Mutants of a minibinder against a GAF domain-containing protein

The target is a GAF domain-containing protein from Alphaproteobacteria.

Target sequence: MTTLTVDLSVLMRAQTQLNQPYSLFQTVQDICEARFGFRFLTVLKNLPGTGNVMRMHSSEPDYPTGALKPMGLTEWGKVVLDGGQSWLGNSREDVLWAFPDAELILSKGCEACACAPVVWAGRCVGVLSLNAARDSYSSEDMTDINLIAQTLAPALI

Starting binder sequence: MEALLEHMVERAARFSAGLSPEEREQFARNMGASFNQTLRVLGYEASEATYQEFVERYREAMR

The predicted pose of the binder on its target:
């Protein structure tokens, strides 16, 4: 496994590539798969003042891009979107608490979700989410996922 | 399938209690699509009919 510093350097260089934001999203996806693993990964853009997020990237066809989700009115939204705080769920109960569409997540065998806010100028502009089996992500993973998520800011502002 | 439908409708109703009528319409569409995708993953047939049944049940729950 490459060091986190090496991976962050790769991500900063990915920002210079053509075909944005797709080049950056794919690079984040590839690095996250290699470092942490996931069953699926998404990137959401926060639409402030609307109560909605928009899915900008998805590794999973059942979670297509362009979908609007009213997550800003949820308790999860108050923590992650309004508060700019990371959230780590590692159980079926956590997934059920966080997401109105939890049954689809659960049906894919995902009982863990690591959600890293992308914060720009003090505001959450989006969220990087990794979904996997129960207990797949540690607090150390979450620290690294949070740093990787910040590289997404240019695509989400 | 009937138990899944009832369960997902009840959850959708709880999550959307504070939404405006306009927001509820968008939420209904999103959750109807989620219900159909959940059916497909679990090996059930999903169609416009199953989508509309979810949306109708949700609207009833929100009255």
């Amino acid at each position: 496994m490459t060091t986190l510093t090496v991976d962050l350097s790769v991500l900063m260089r990915a920002q210079t590539q053509l075909n944005q934001p797709y080049s950056l999203f794919q690079t984040v996806q590839d690095i996250c798969e290699a470092r942490f693993g996931f069953r699926f990964l998404t990137v959401l853009k926060n639409l402030p003042g609307t109560g909605n997020v928009m899915r900008m990237h998805s590794s999973e066809p059942d979670y297509p891009t362009g979908a609007l989700k009213p997550m800003g009115l949820t308790e999860w939204g108050k923590v992650v979107l309004d508060g700019g705080q990371s959230w780590l769920g590692n159980s079926r109960e956590d997934v059920l608490w966080a997401f109105p569409d939890a049954e689809l997540i659960l049906s894919k065998g995902c009982e863990a979700c690591a959600c890293a806010p992308v914060v720009w100028a003090g505001r959450c502009v989006g969220v990087l989410s990794l979904n996997a089996a129960r207990d797949s992500y540690s607090s150390e993973d979450m620290t690294d996922i949070n740093l990787i998520a910040q590289t997404l800011a240019p695509a989400l502002i | 399938m009937e138990a899944l439908l009832e369960h997902m409708v009840e959850r959708a109703a709880r999550f959307s209690a504070g939404l405006s009528p306009e927001e509820r319409e968008q939420f209904a569409r999103n959750m109807g699509a989620s219900f159909n995708q959940t059916l497909r993953v679990l090996g059930y047939e999903a169609s416009e009919a199953t989508y509309q049944e979810f949306v109708e049940r949700y609207r009833e729950a929100m009255r």

All structures and binding effects described here are computed, not measured.

The first mutant is R11D/N30V/M31Q. In the starting binder, R11 hydrogen-bonds to the backbone of target L96 and F99, N30 bonds to that of target L68, and M31 rests on target P100 and D101. With these mutations, the complex is predicted to form less readily. No reliable pose emerges. Lost hydrogen bonds may be responsible, but the three effects cannot be separated.

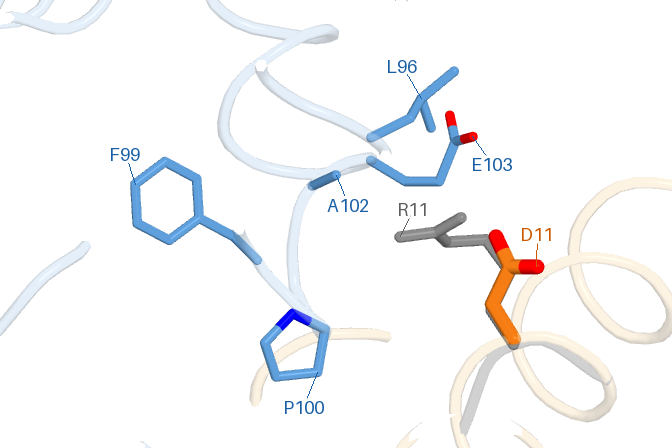
R11D is overlaid on the earlier pose near target L96, F99 and E103, with the old side chain gray, the new one orange and target residues blue. Dashes in these pictures mark polar contacts in a single prediction; the text counts only contacts that most of the models share.

M8V/E23D/V41I alters binder M8, which lies against target E103, E23, which grazes target T50 and L73, and V41, which meets target S107. If these mutations were made, binding would probably be compromised. The binder's placement is uncertain, so contacts cannot show which change matters.

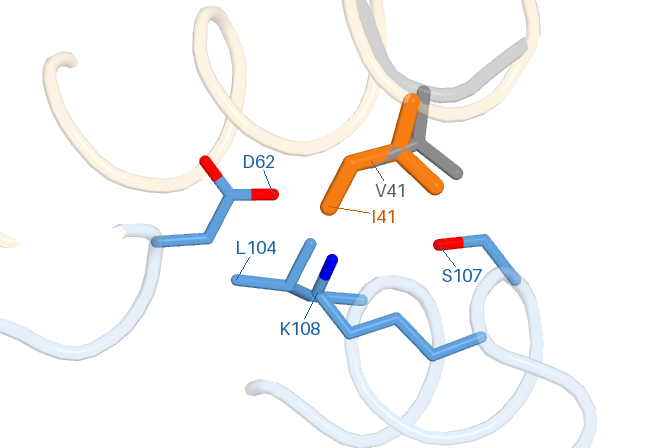
V41I is overlaid on the earlier pose beside target D62, L104, S107 and K108.

R11V changes only the first-helix arginine that bonds to target L96 and F99. Next to the running best, still the starting design, this variant is predicted to bind worse. It has no dependable pose, and a likely reason is that valine's short side chain cannot donate hydrogen bonds to the target's backbone.

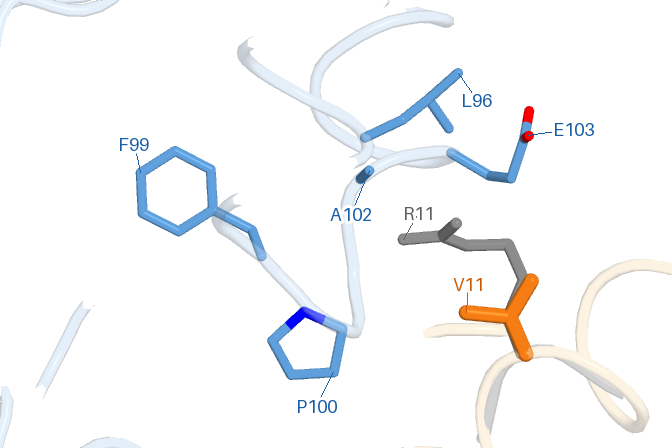
R11V is overlaid on the earlier pose near target L96, F99 and P100.

F15Q replaces a first-helix ring that sits against target T74, A98, F99 and P100. The predictions suggest it may render the binder less potent than the running best. The modelled complex is unsettled, perhaps because a polar amide is a poor substitute on this mostly nonpolar patch.

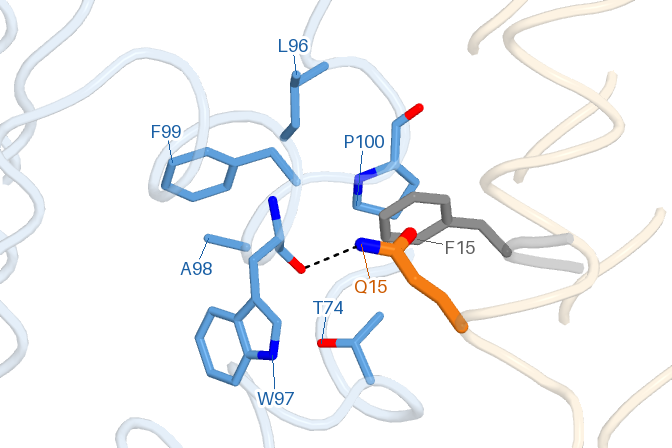
F15Q is shown with target T74, A98, F99 and P100.

Q37A shortens a residue in the binder's second helix that touches target D62 and L104. Predicted binding improves greatly, and this mutant becomes the running best. Alanine touches the same two residues, so new partners do not explain the gain. It may fit a tight space more easily, and its preference for helices could also help.

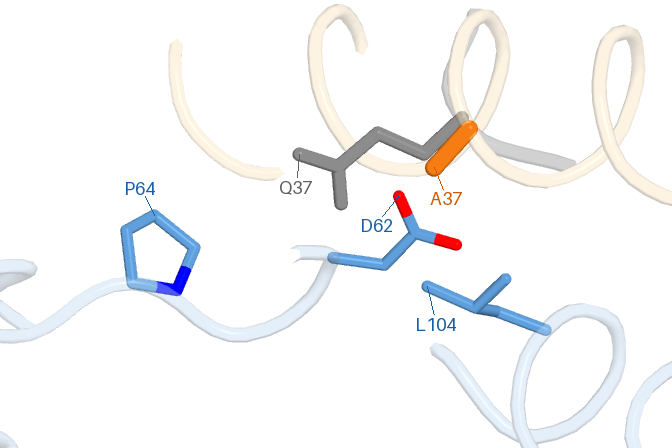
Q37A is shown with target D62, P64 and L104.

R11M, made with A37 now in place, removes the arginine that reaches the backbone of target L96 and F99. The mutation severely compromises predicted affinity and leaves no trustworthy pose. Methionine is long but, like valine and aspartate, lacks a side-chain hydrogen-bond donor, which suggests that arginine's polar tip matters.

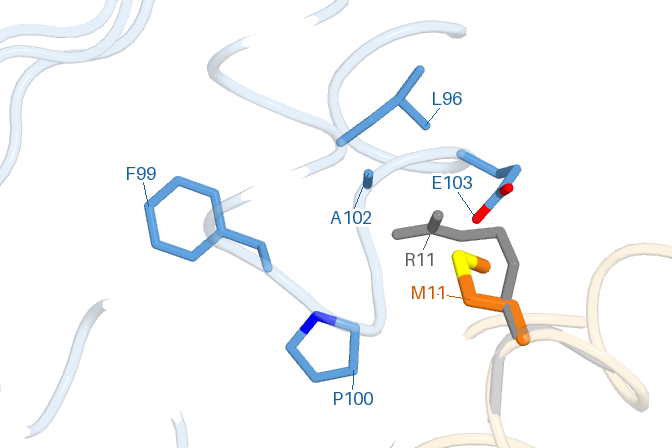
R11M is overlaid on the earlier pose near target L96, F99 and P100.

F15L/Q26M/V41Q changes binder F15 on target A98, F99 and P100, Q26 on target L68, and V41 on target S107. If the binder undergoes these mutations, the complex is expected to form far less readily. No clear binding arrangement results. Losing the ring could contribute, as F15Q suggests, though it is not isolated here.

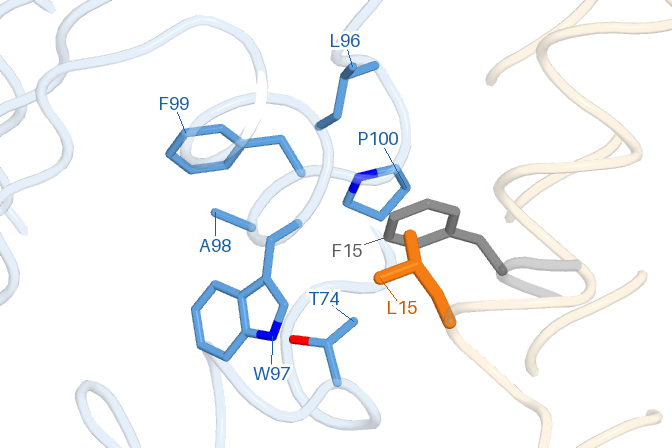
F15L is shown with target T74, A98, F99 and P100.

V41Y puts an aromatic ring in place of the second-helix valine that meets target S107. If it were made, binding would probably be badly compromised. The pose is too uncertain to give new contacts, but tyrosine may be too bulky where the binder's helix meets the target's.

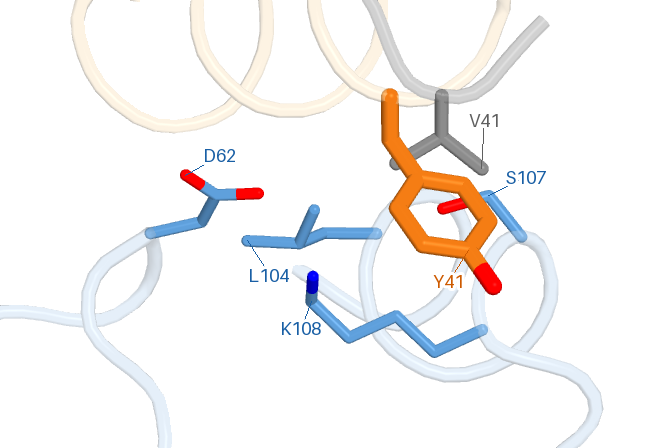
V41Y is shown with target D62, L104, S107 and K108.

G18N/Q26R/L42M alters binder Q26, which rests on target L68, along with loop residue G18 and helix residue L42, which only brush target L73 and S107 respectively. Next to the running best, the variant is computed to bind far worse. Binder N18 and M42 make no lasting contact, and R26 leaves target L68 to skim T50 and N52. The lost packing may contribute, but no single mutation can be blamed.

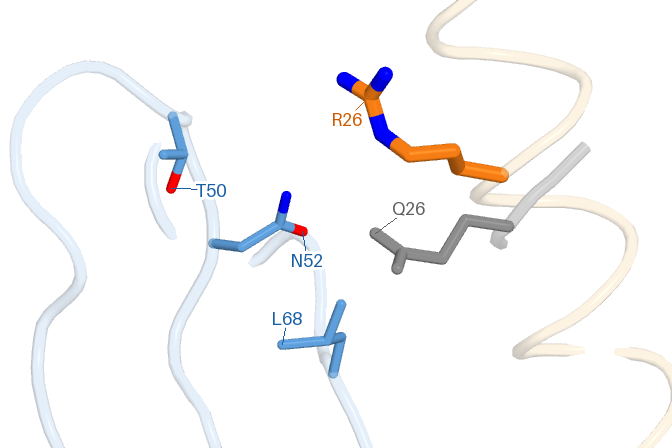
Q26R is shown with target T50, N52 and L68.

A37R lengthens the binder's alanine beside target D62 and L104. By prediction, it may leave the binder far less potent than the running best. Arginine keeps both contacts, reaches target P64 and hydrogen-bonds to the backbone of target D62. Extra contacts do not ensure a better result, and accommodating the long chain here plausibly costs more than they return.

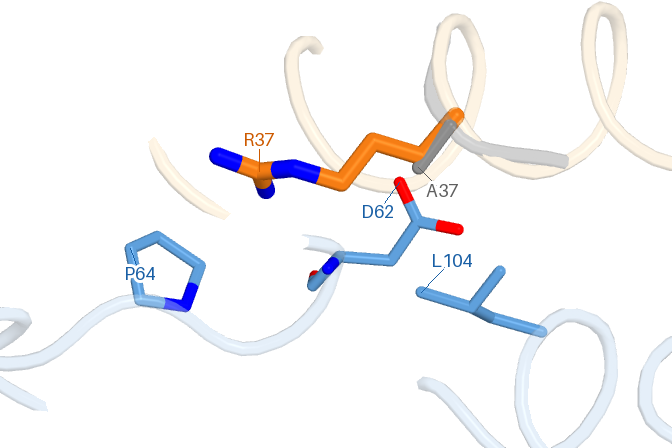
A37R is shown with target D62, P64 and L104.

F15V/E23L/A37M replaces binder F15 on target A98, F99 and P100, E23 at the edge of target T50, and A37 against target D62 and L104. Modelled binding worsens sharply, with no well-defined pose. Both removing the ring and enlarging position 37 are plausible causes, given the earlier single mutants.

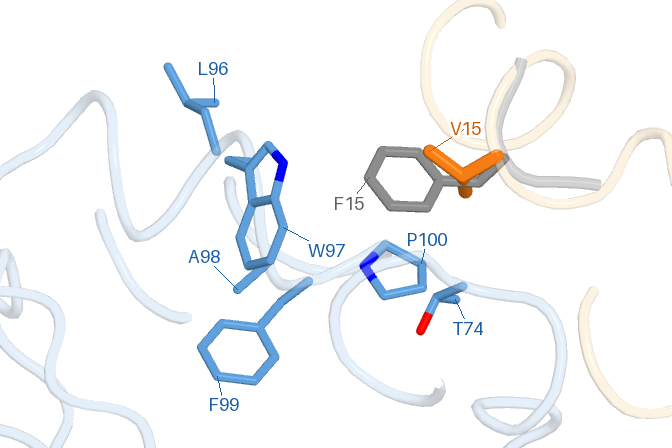
F15V is shown with target T74, A98, F99 and P100.

A17R/Q26E/A37Q changes binder A17, a loop residue with no persistent contact, Q26 on target L68, and A37 on target D62 and L104. The mutations greatly compromise predicted affinity. Binder R17 finds no steady partner, while E26 and Q37 keep the same neighbors, so contacts do not explain the drop. Undoing Q37A probably accounts for much of it.

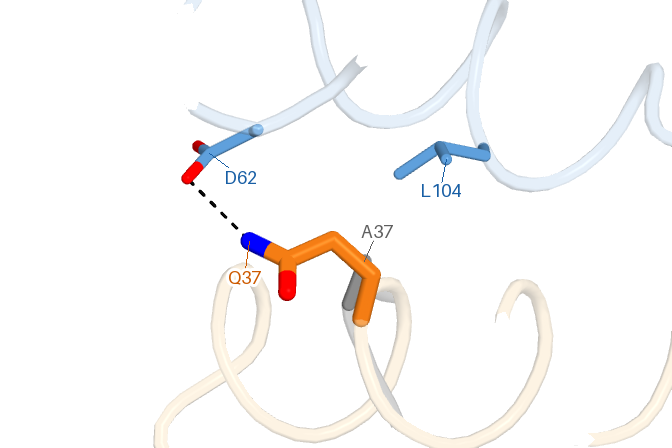
A37Q is shown with target D62 and L104.

F15M/N30L/V41L replaces the binder's ring on target A98, F99 and P100, its amide bonded to target L68, and its valine on target S107. With these changes, the complex is predicted to form far less readily. Binder M15 loses target A98, L30 trades the hydrogen bond for contact with target K69 and P70, and L41 spreads onto target L104 and K108. Elsewhere, binder R11 and E23 gain contacts while L19, Q26 and M31 lose some. The new packing apparently fails to make up for the losses.

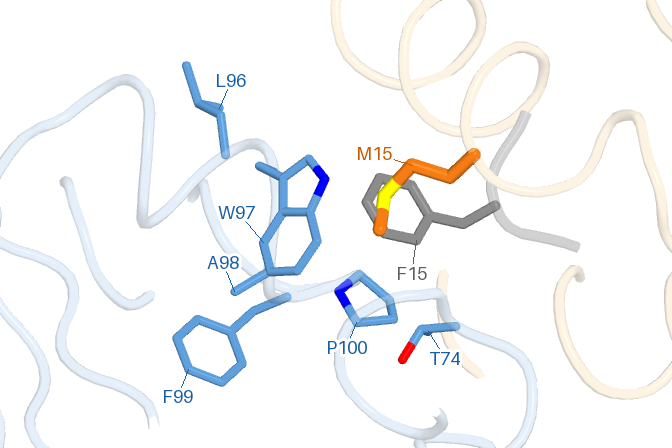
F15M is shown with target T74, A98, F99 and P100.

H7Y swaps a first-helix histidine that touches and hydrogen-bonds to target E103. If it were made, binding would be expected to suffer greatly. Tyrosine keeps both interactions, while binder Q26 loses its contact with target L68. The larger ring might shift the binder, but the local contacts offer no explanation.

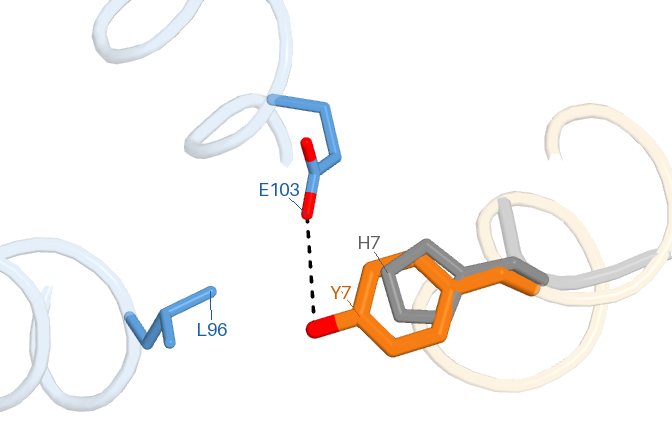
H7Y is shown with target L96 and E103.

H7R/G18N/N30F changes binder H7, bonded to target E103, G18, which grazes target L73, and N30, bonded to the backbone of target L68. Next to the running best, the variant is predicted to bind about equally well, and it is not carried forward. Binder R7 forms a salt bridge with target E103, N18 has no stable contact, and F30 covers target K69, P70, P100 and D101. Binder L4 gains target E103 and Q26 moves from target L68 to N52, while binder L19 and M31 lose contacts. Gains and losses may roughly cancel.

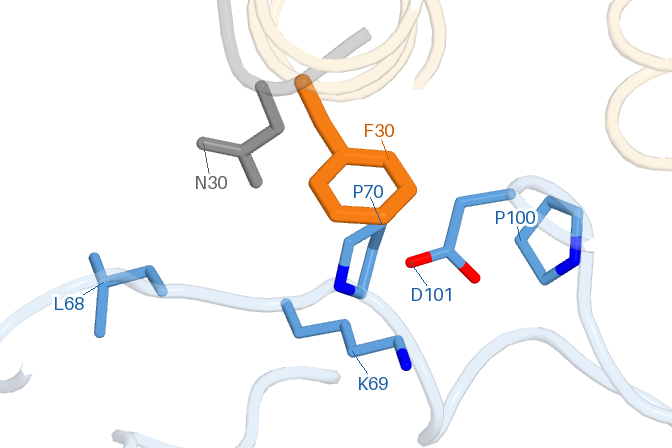
N30F is shown with target L68, K69, P70, P100 and D101.

H7R/N30Y/L42H again replaces the binder's hydrogen-bond partners for target E103 and L68, together with the leucine that brushes target S107. The mutations boost predicted affinity, making this the running best. Binder R7 forms the salt bridge, H42 settles against target S107, and Y30 lies on target K69, P70 and D101 while hydrogen-bonding to R55 and D101. Binder L4 also gains target E103, and R11 gains target P100 and A102. Since the previous mutant shares R7, the tyrosine hydroxyl is an attractive explanation, but positions 18 and 42 differ too.

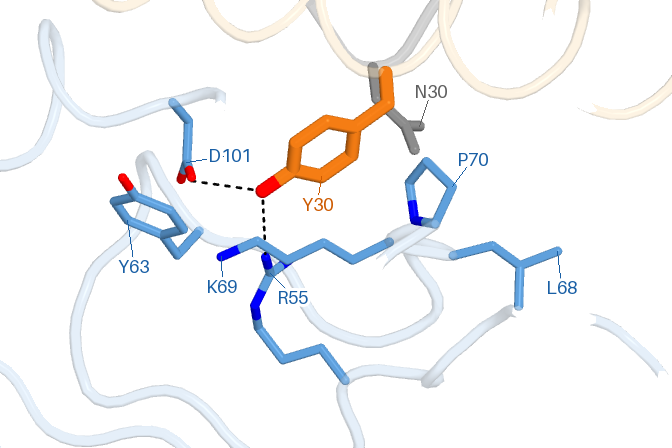
N30Y is shown with target R55, K69, P70 and D101.

The best design overall is H7R/N30Y/Q37A/L42H, which has a confidently modelled interface and is predicted to bind far better than the start.

Final binder sequence: MEALLERMVERAARFSAGLSPEEREQFARYMGASFNATLRVHGYEASEATYQEFVERYREAMR

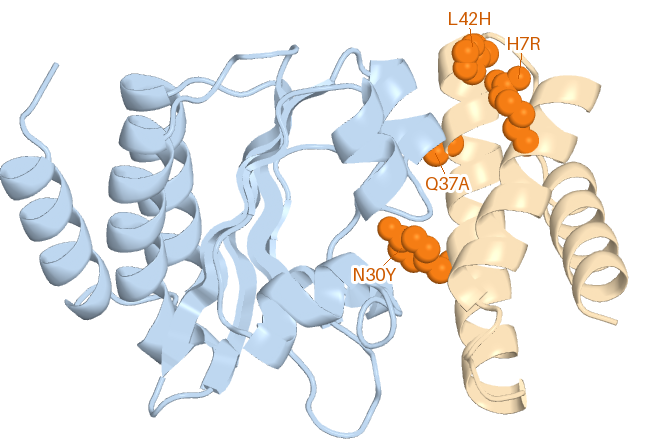
The whole final complex is shown with the target pale blue, the binder pale orange and side chains that differ from the start as orange spheres.

On the binder's first helix, the predictions favor arginine at 11 to hydrogen-bond to the target's backbone at L96, and phenylalanine at 15 to cover target A98, F99 and P100. On the second, they favor a small residue at 37 against target D62 and L104, where alanine gives the only gain traced to a single mutation, and a compact valine at 41 beside target S107. Arginine at 7 for target E103, tyrosine at 30 for target R55 and D101, and histidine at 42 for target S107 are favored as a set. Binder F27 and T38 also line the interface but are untested.

The predictions argue against removing the hydrogen-bond donors at binder position 11 or the ring at 15, against long side chains at 37 even when they add contacts, and against tyrosine at 7 or 41.